Designing a nanobody against a resolvase domain

The target is the N-terminal domain of a bacterial resolvase: MFRAGLYARVSTDDQQTMPLQIRALREYTVRRGWMIALQVKEIGSGASERQLREKLLEAARRREIDVVLVWRLDRWGRSVADLLATLQELEHLGVGFVSLTEALDL

The starting nanobody, numbered sequentially along its chain, is: DVQLQESGGGLVQAGGSLRLSCAASGSFSSFFMVGWWRQAPGKEREFVARIVRGRPPELADSVKGRFTISIDSAENTLALQMNRLKPEDTAVYYCFALKFREYWGQGTQVTVSS

The two are predicted to dock like this:
């Protein structure tokens, strides 16, 4: 069973778009026959800390998920350095990362 | 930009064998996941086989024991060996690769006659 961790984040001013992100992430997962093992929703302003994202990183460290899904890269990373550090950790753990709306060239 | 191209499809009698290949413009070993999906007429695309980096190959229950998936690092190709083919295996077969986003091939037709 291939297990996905879903991460959705919106600003406090844009909370109405949360259901759209969740729907897109869940539909992507279902079309692939993947199990949704964890779903994390976070509301924050600007470059604020992503405290609930840590739940997904902990699940990855415990080998409870196989892939992390986000709508866009800026939902996951608060800076380029943050993004690269967390993606590097996921790669080290053997956990995939997918951004639904952006190509990522590394 | 990764491009995937399947080859090796065709018409085969039930009980026969085919070997599909997928060539990529980038290294297959660099992907998190690579694999094969198929779509039969009037049906949704369904999982056939995959290789996740650092894990043994996985196959759908419907093809276990009949199909084998492998990566040829020297030729940089992903292969699907299909043995003991059944009419139910008739479909367009798509090469699939995942690294931060999905990449799909154009598909190759496999037709199994009874």
């Amino acid at each position: 069973m291939f297990r996905a961790g879903l991460y959705a984040r919106v600003s406090t001013d844009d909370q109405q778009t949360m259901p759209l992100q969740i729907r897109a992430l869940r539909e992507y997962t279902v079309r692939r026959g993947w199990m949704i093992a964890l779903q994390v929703k976070e509301i924050g302003s600007g470059a604020s800390e992503r405290q609930l994202r840590e739940k997904l990183l902990e699940a990855a460290r415990r080998r409870e998920i196989d892939v992390v899904l986000v709508w866009r890269l800026d939902r996951w990373g608060r800076s380029v350095a943050d993004l690269l550090a967390t993606l590097q950790e996921l790669e080290h753990l053997g956990v995939g990362f997918v951004s639904l709306t952006e190509a990522l060239d590394l | 930009d990764v491009q995937l191209q399947e080859s090796g499809g065709g018409l085969v009698q039930a009980g026969g064998s085919l070997r599909l290949s997928c060539a990529a413009s980038g290294s297959f070993s660099s992907f998190f996941m690579v694999g094969w999906w198929r779509q039969a007429p009037g049906k949704e695309r369904e999982f056939v086989a995959r290789i996740v980096r650092g894990r043994p190959p996985e196959l759908a229950d419907s093809v276990k024991g009949r199909f084998t998936i492998s990566i040829d690092s020297a030729e940089n190709t992903l292969a699907l060996q299909m043995n003991r083919l059944k009419p139910e295996d008739t479909a367009v077969y798509y090469c699939f690769a995942l690294k931060f986003r999905e990449y799909w091939g154009q598909g190759t037709q496999v037709t199994v006659s009874s």

Every structure and outcome here comes from computation, and no affinity has been measured.

Should we expect the F100Y and E102D variant to be a downgrade from the starting nanobody? No, it is a predicted upgrade, and it becomes the working design. Both substitutions sit in CDR3. Y100 keeps the backbone hydrogen bonds to the target's F97 and S99 and the packing on F97 and L104, while trading L106 for L87. The shorter D102 still packs against and hydrogen-bonds to the target's Y28 and forms a salt bridge with its R32. This trial cannot tell us which change helps.

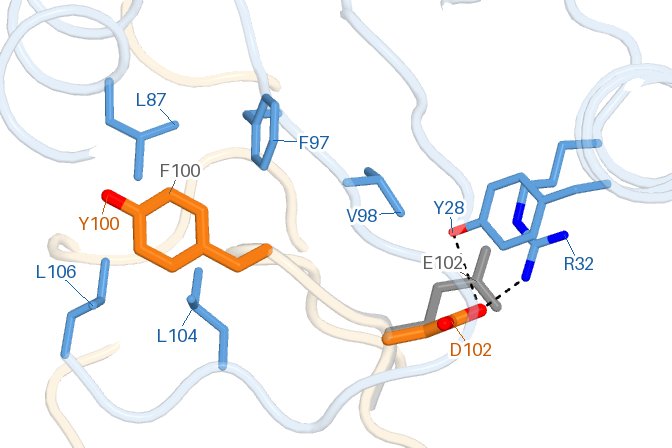
F100Y and E102D near the target's Y28, R32, L87 and F97, with old side chains in gray, new ones in orange and target residues in blue. Only one of the repeated predictions is pictured each time, with dashes for its possible hydrogen bonds; only those that persist from model to model count as bonds in the text.

In the model, does M33E tighten or loosen the complex? It loosens it. This CDR1 position gives up packing on the target's F2 for a salt bridge with R32. That arginine also gains the binder's F96 as a neighbour, but loses W37 and lies close to the like-charged R50. The new ion pair apparently cannot pay for the lost hydrophobic contact and the rearrangement.

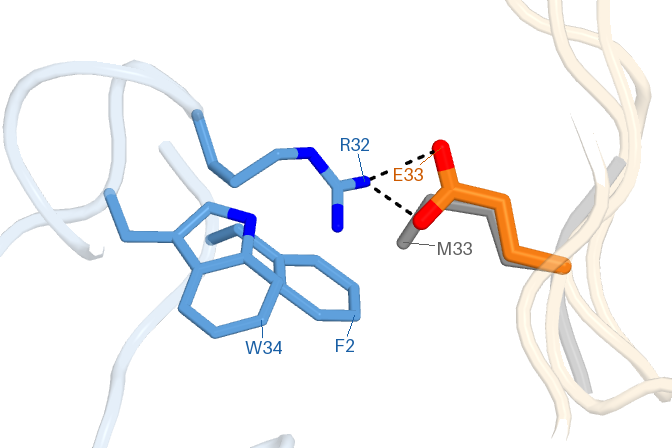
M33E with the target's F2, R32 and W34.

Is a variant with M33Q, Y100F and D102E predicted to bind more tightly or more loosely than the working design? Far more loosely. Q33 still touches the target's F2 and E102 keeps the aspartate's contacts, but F100 shifts away from F97 and loses both backbone hydrogen bonds. The binder's R53 also loses its salt bridge to the target's E91, which pairs with K99 instead. The interface seems to slip, though no single substitution can be blamed.

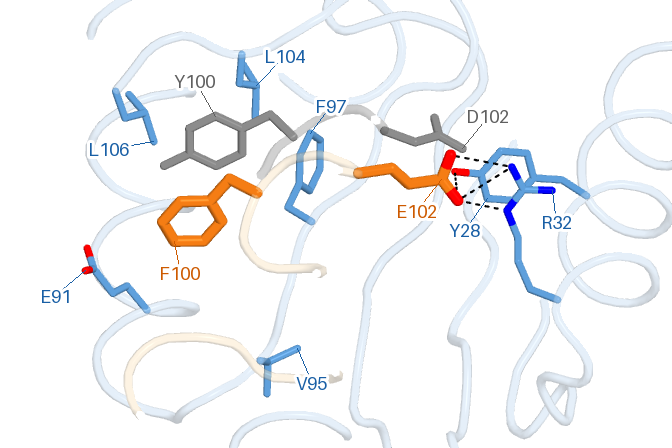
Y100F and D102E with the target's Y28, R32, E91, F97 and L104.

For predicted binding, is K99H an improvement or a regression? Neither; it performs on par, so the lysine stays. Although this position lies between two CDR3 residues that touch the target, neither side chain makes a lasting contact there.

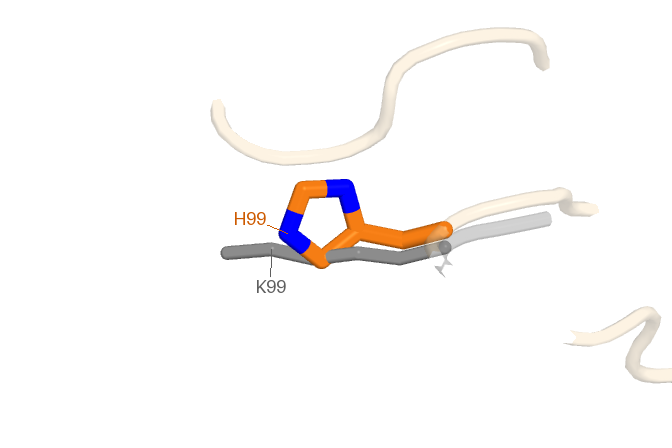
K99H, with no target residue close enough to draw.

What effect do L98F and Y100F have on modelled binding? A strongly unfavourable one. L98 had rested on the target's V98 and Y100 on L87, F97 and L104, but the variant cannot be placed with confidence. A ring may be too bulky at position 98, though that is a guess, since position 100 changes too.

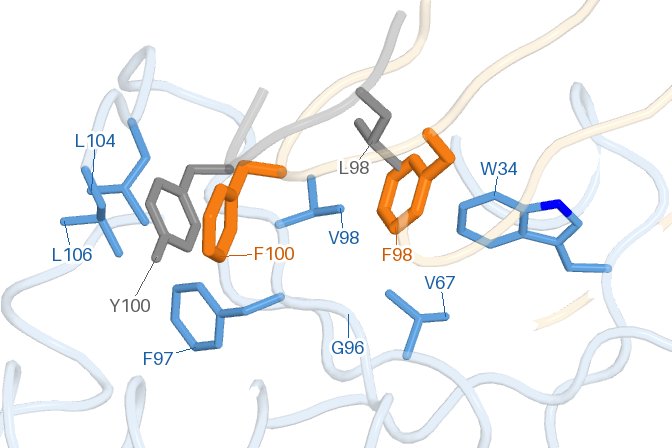
L98F and Y100F with the target's W34, F97, V98 and L104.

If we swap in S29F and Y100F, is the binder expected to hold on any differently? Yes, its hold weakens. Position 29, in CDR1, has no stable contact before or after. F100 keeps the target's F97 and L104 but loses L87 and the backbone hydrogen bond to F97. Removing the tyrosine's hydroxyl is the likelier cause, although it is not tested alone.

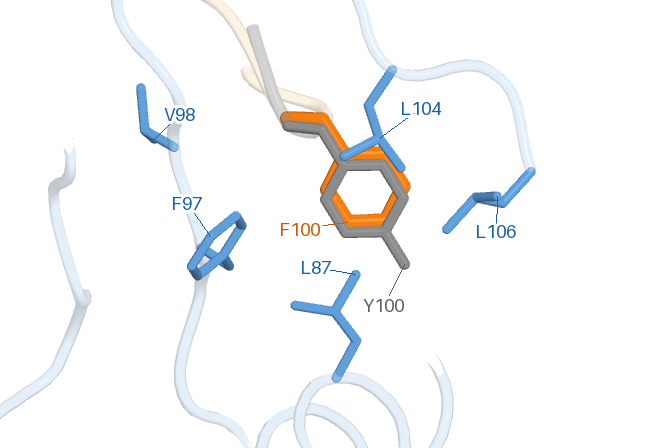
Y100F with the target's L87, F97 and L104.

Does L98I count as a predicted downgrade? No, it is essentially a lateral move, and the leucine stays for now. Isoleucine keeps the contact with the target's V98 and adds W34, while the binder's Y100 loses its backbone hydrogen bond to F97. The site seems to accept either shape of medium-sized aliphatic side chain.

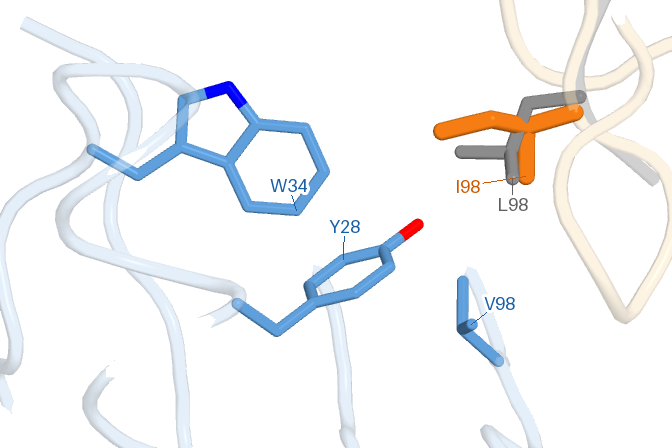
L98I with the target's Y28, W34 and V98.

Does E58Y tighten or loosen the computed complex? It tightens it, and Y58 joins the working design. The substitution replaces a negative charge in CDR2 with an aromatic ring, but neither residue consistently touches the target, so the contacts do not explain the gain.

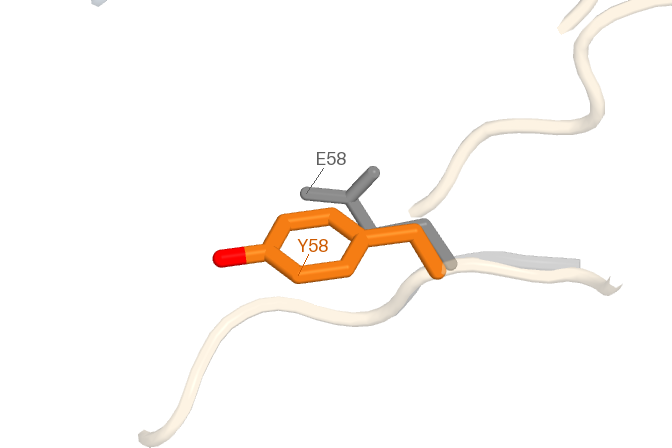
E58Y, with no target residue within drawing distance.

Does the model have S29L binding more tightly or more loosely? Neither; it binds about as well, and the serine remains. Leucine is larger and more hydrophobic, but finds no regular partner on the target either.

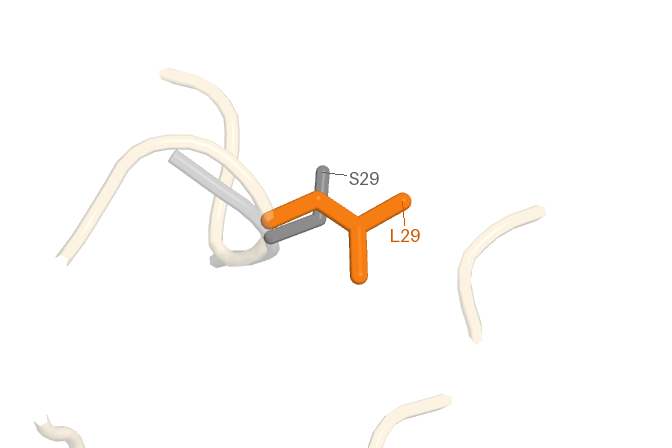
S29L, with no target residue near enough to show.

Is L98N a predicted improvement or a regression? A large regression. Where leucine packed on the target's V98, asparagine only grazes F97 and V98. The binder's R101 picks up the target's E102, while its R55 loses a hydrogen bond to the backbone of G94. Set beside the harmless isoleucine, this suggests that position 98 needs a nonpolar surface, which an amide of similar size cannot supply.

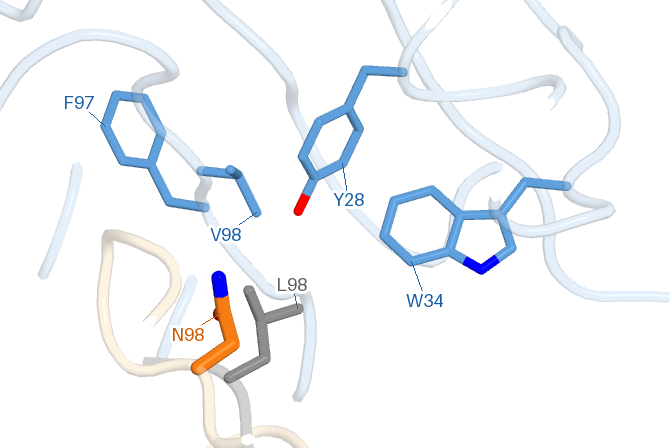
L98N with the target's W34, F97 and V98.

How do S29L, L98I and R101Y together affect predicted binding? Favourably, and all three enter the working design. L29 still makes no lasting contact, and I98 sits on the target's V98 as leucine did. The striking change is at position 101: arginine packed only on the target's A103, whereas tyrosine lies along a loop, touching L100, T101, E102 and A103. Since the other two substitutions were neutral alone, the broad aromatic face probably supplies the gain.

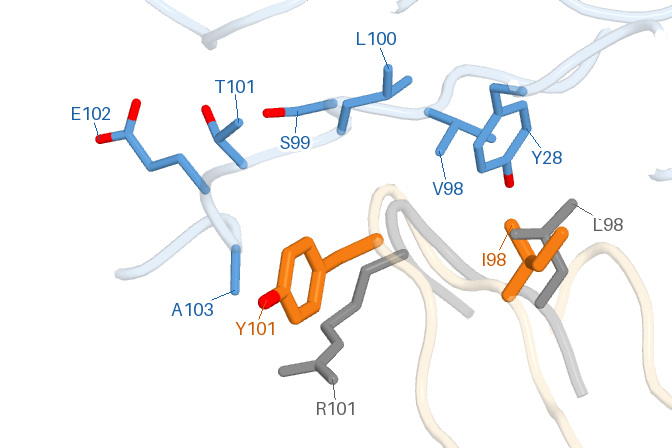
R101Y and L98I with the target's V98 and residues L100 to A103.

If we swap in Y100L, does the modelled grip change? Yes, it becomes much weaker. In the current working design, Y100 packs on the target's L87, F97 and L104 and also hydrogen-bonds to E91. Leucine keeps F97 and the backbone bond to S99 and picks up L106, but loses L87, L104 and E91. Hydrophobicity alone appears insufficient at a site that suits a long ring with a polar tip.

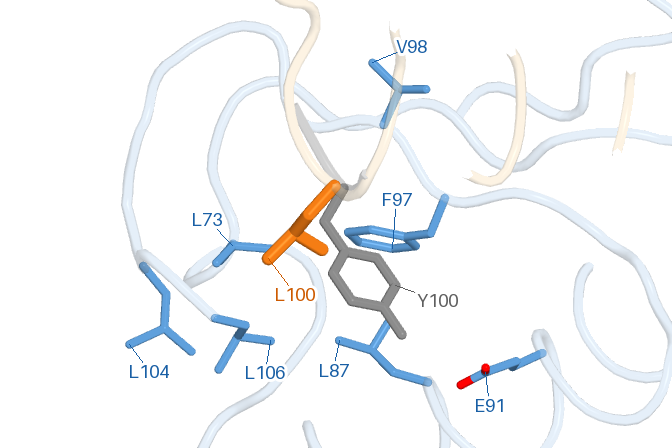
Y100L with the target's L87, E91, F97, L104 and L106.

Should the F28L and P57A variant be considered a downgrade in the model? No, it comes out about level, and neither substitution is kept. These CDR1 and CDR2 positions have no steady partner on the target before or after, which may be why smaller side chains cost nothing.

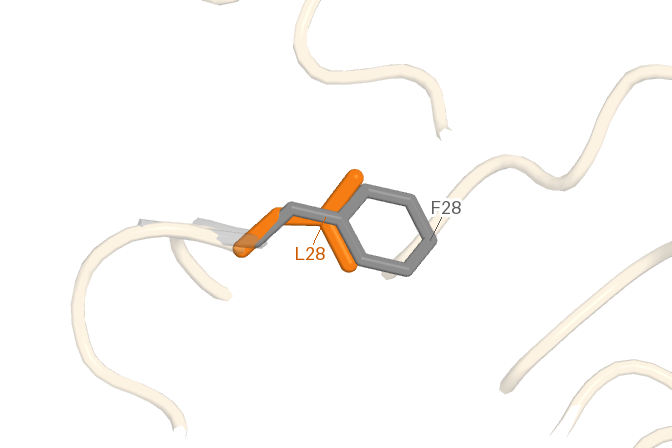
F28L, with no target residue close enough to appear.

Do Y100F, Y101R and D102E tighten or loosen the predicted complex? They loosen it greatly. Returning these positions to their starting residues gives up contacts at each one. F100 still packs well but has no hydroxyl for the target's E91, R101 covers only A103, and E102 keeps the salt bridge to R32 but loses the hydrogen bond to Y28. We cannot divide the cost among them.

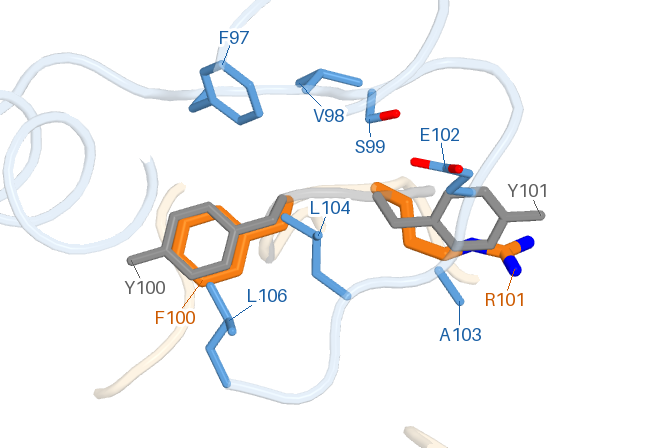
Y100F and Y101R with the target's F97, S99, A103 and L104.

Is P57A alone expected to bind more tightly or more loosely? Neither, so the proline stays. Alanine allows more backbone freedom, but neither residue engages the target, and the result agrees with the earlier paired trial.

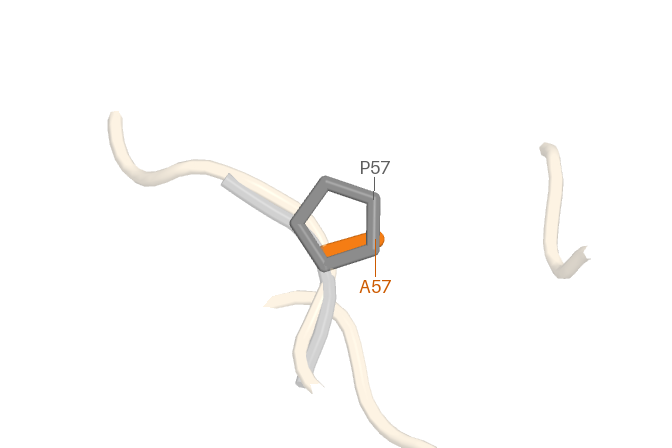
P57A, with no target residue in range to draw.

Is the combination of R55K, I98S and Y101F a computed improvement or a regression? A large regression. In CDR2, K55 preserves the salt bridge to the target's D66 and packs on F2. The small, polar S98 hardly reaches V98, and F101 trades the target's L100 and T101 for L73 and S99. The binder's M33 also loses F2, and its Y100 loses L104. Given the asparagine result, serine is a plausible culprit, but the other substitutions may contribute.

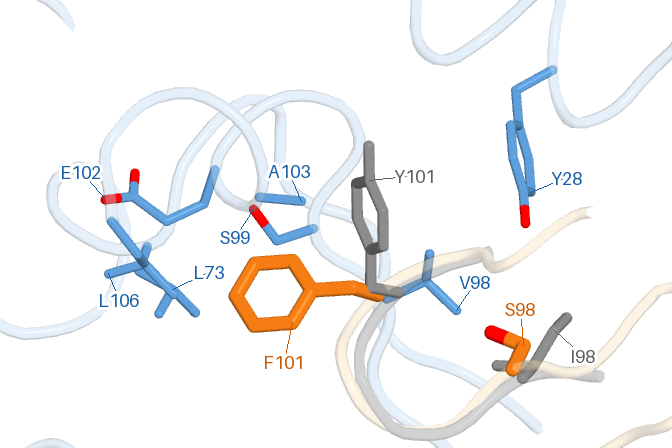
Y101F and I98S with the target's L73, V98, S99, E102 and A103.

What do M33W and Y100V do to predicted binding? It suffers badly, and the working design stands. M33 had packed on the target's F2 and W34, and Y100 had bridged L87, E91, F97 and L104, but the variant has no reliable modelled placement. Tryptophan could crowd the first site and valine underfill the second, although there are no trustworthy contacts to check this against.

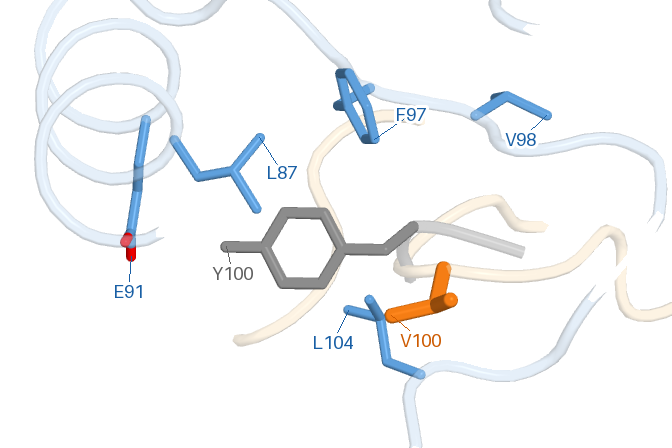
Y100V with the target's L87, E91, F97 and L104.

The best design overall carries S29L, E58Y, L98I, F100Y, R101Y and E102D. It has a confidently modelled interface and is predicted to bind far better than the starting nanobody. Its sequence is: DVQLQESGGGLVQAGGSLRLSCAASGSFLSFFMVGWWRQAPGKEREFVARIVRGRPPYLADSVKGRFTISIDSAENTLALQMNRLKPEDTAVYYCFAIKYYDYWGQGTQVTVSS

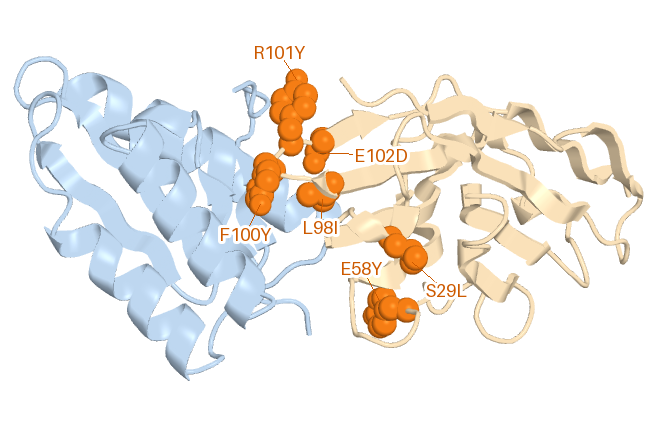
The final complex, with the target in pale blue, the binder in pale orange and side chains that differ from the start as orange spheres.

For this target, the predictions favor a CDR3 that lies along the strand from F97 to S99. Binder position 98 wants leucine or isoleucine against the target's V98. Position 100 wants tyrosine, which packs on L87, F97 and L104 and hydrogen-bonds to E91 while its backbone pairs with S99. Tyrosine also appears to suit position 101, covering the target's loop from L100 to A103, and an acid at position 102, aspartate in the best design, meets Y28 and R32.

Around this core, the binder's F32, M33 and V52 gather on the target's F2, W37 rests on R32, and R53 and R55 pair with E91 and D66. Of these, only positions 33 and 55 were varied. Y58 is favored for reasons the contacts leave open, while positions 28, 29, 57 and 99 show some tolerance. The predictions argue against a polar side chain at 98, a negative charge at 33 and giving up the tyrosine at 100.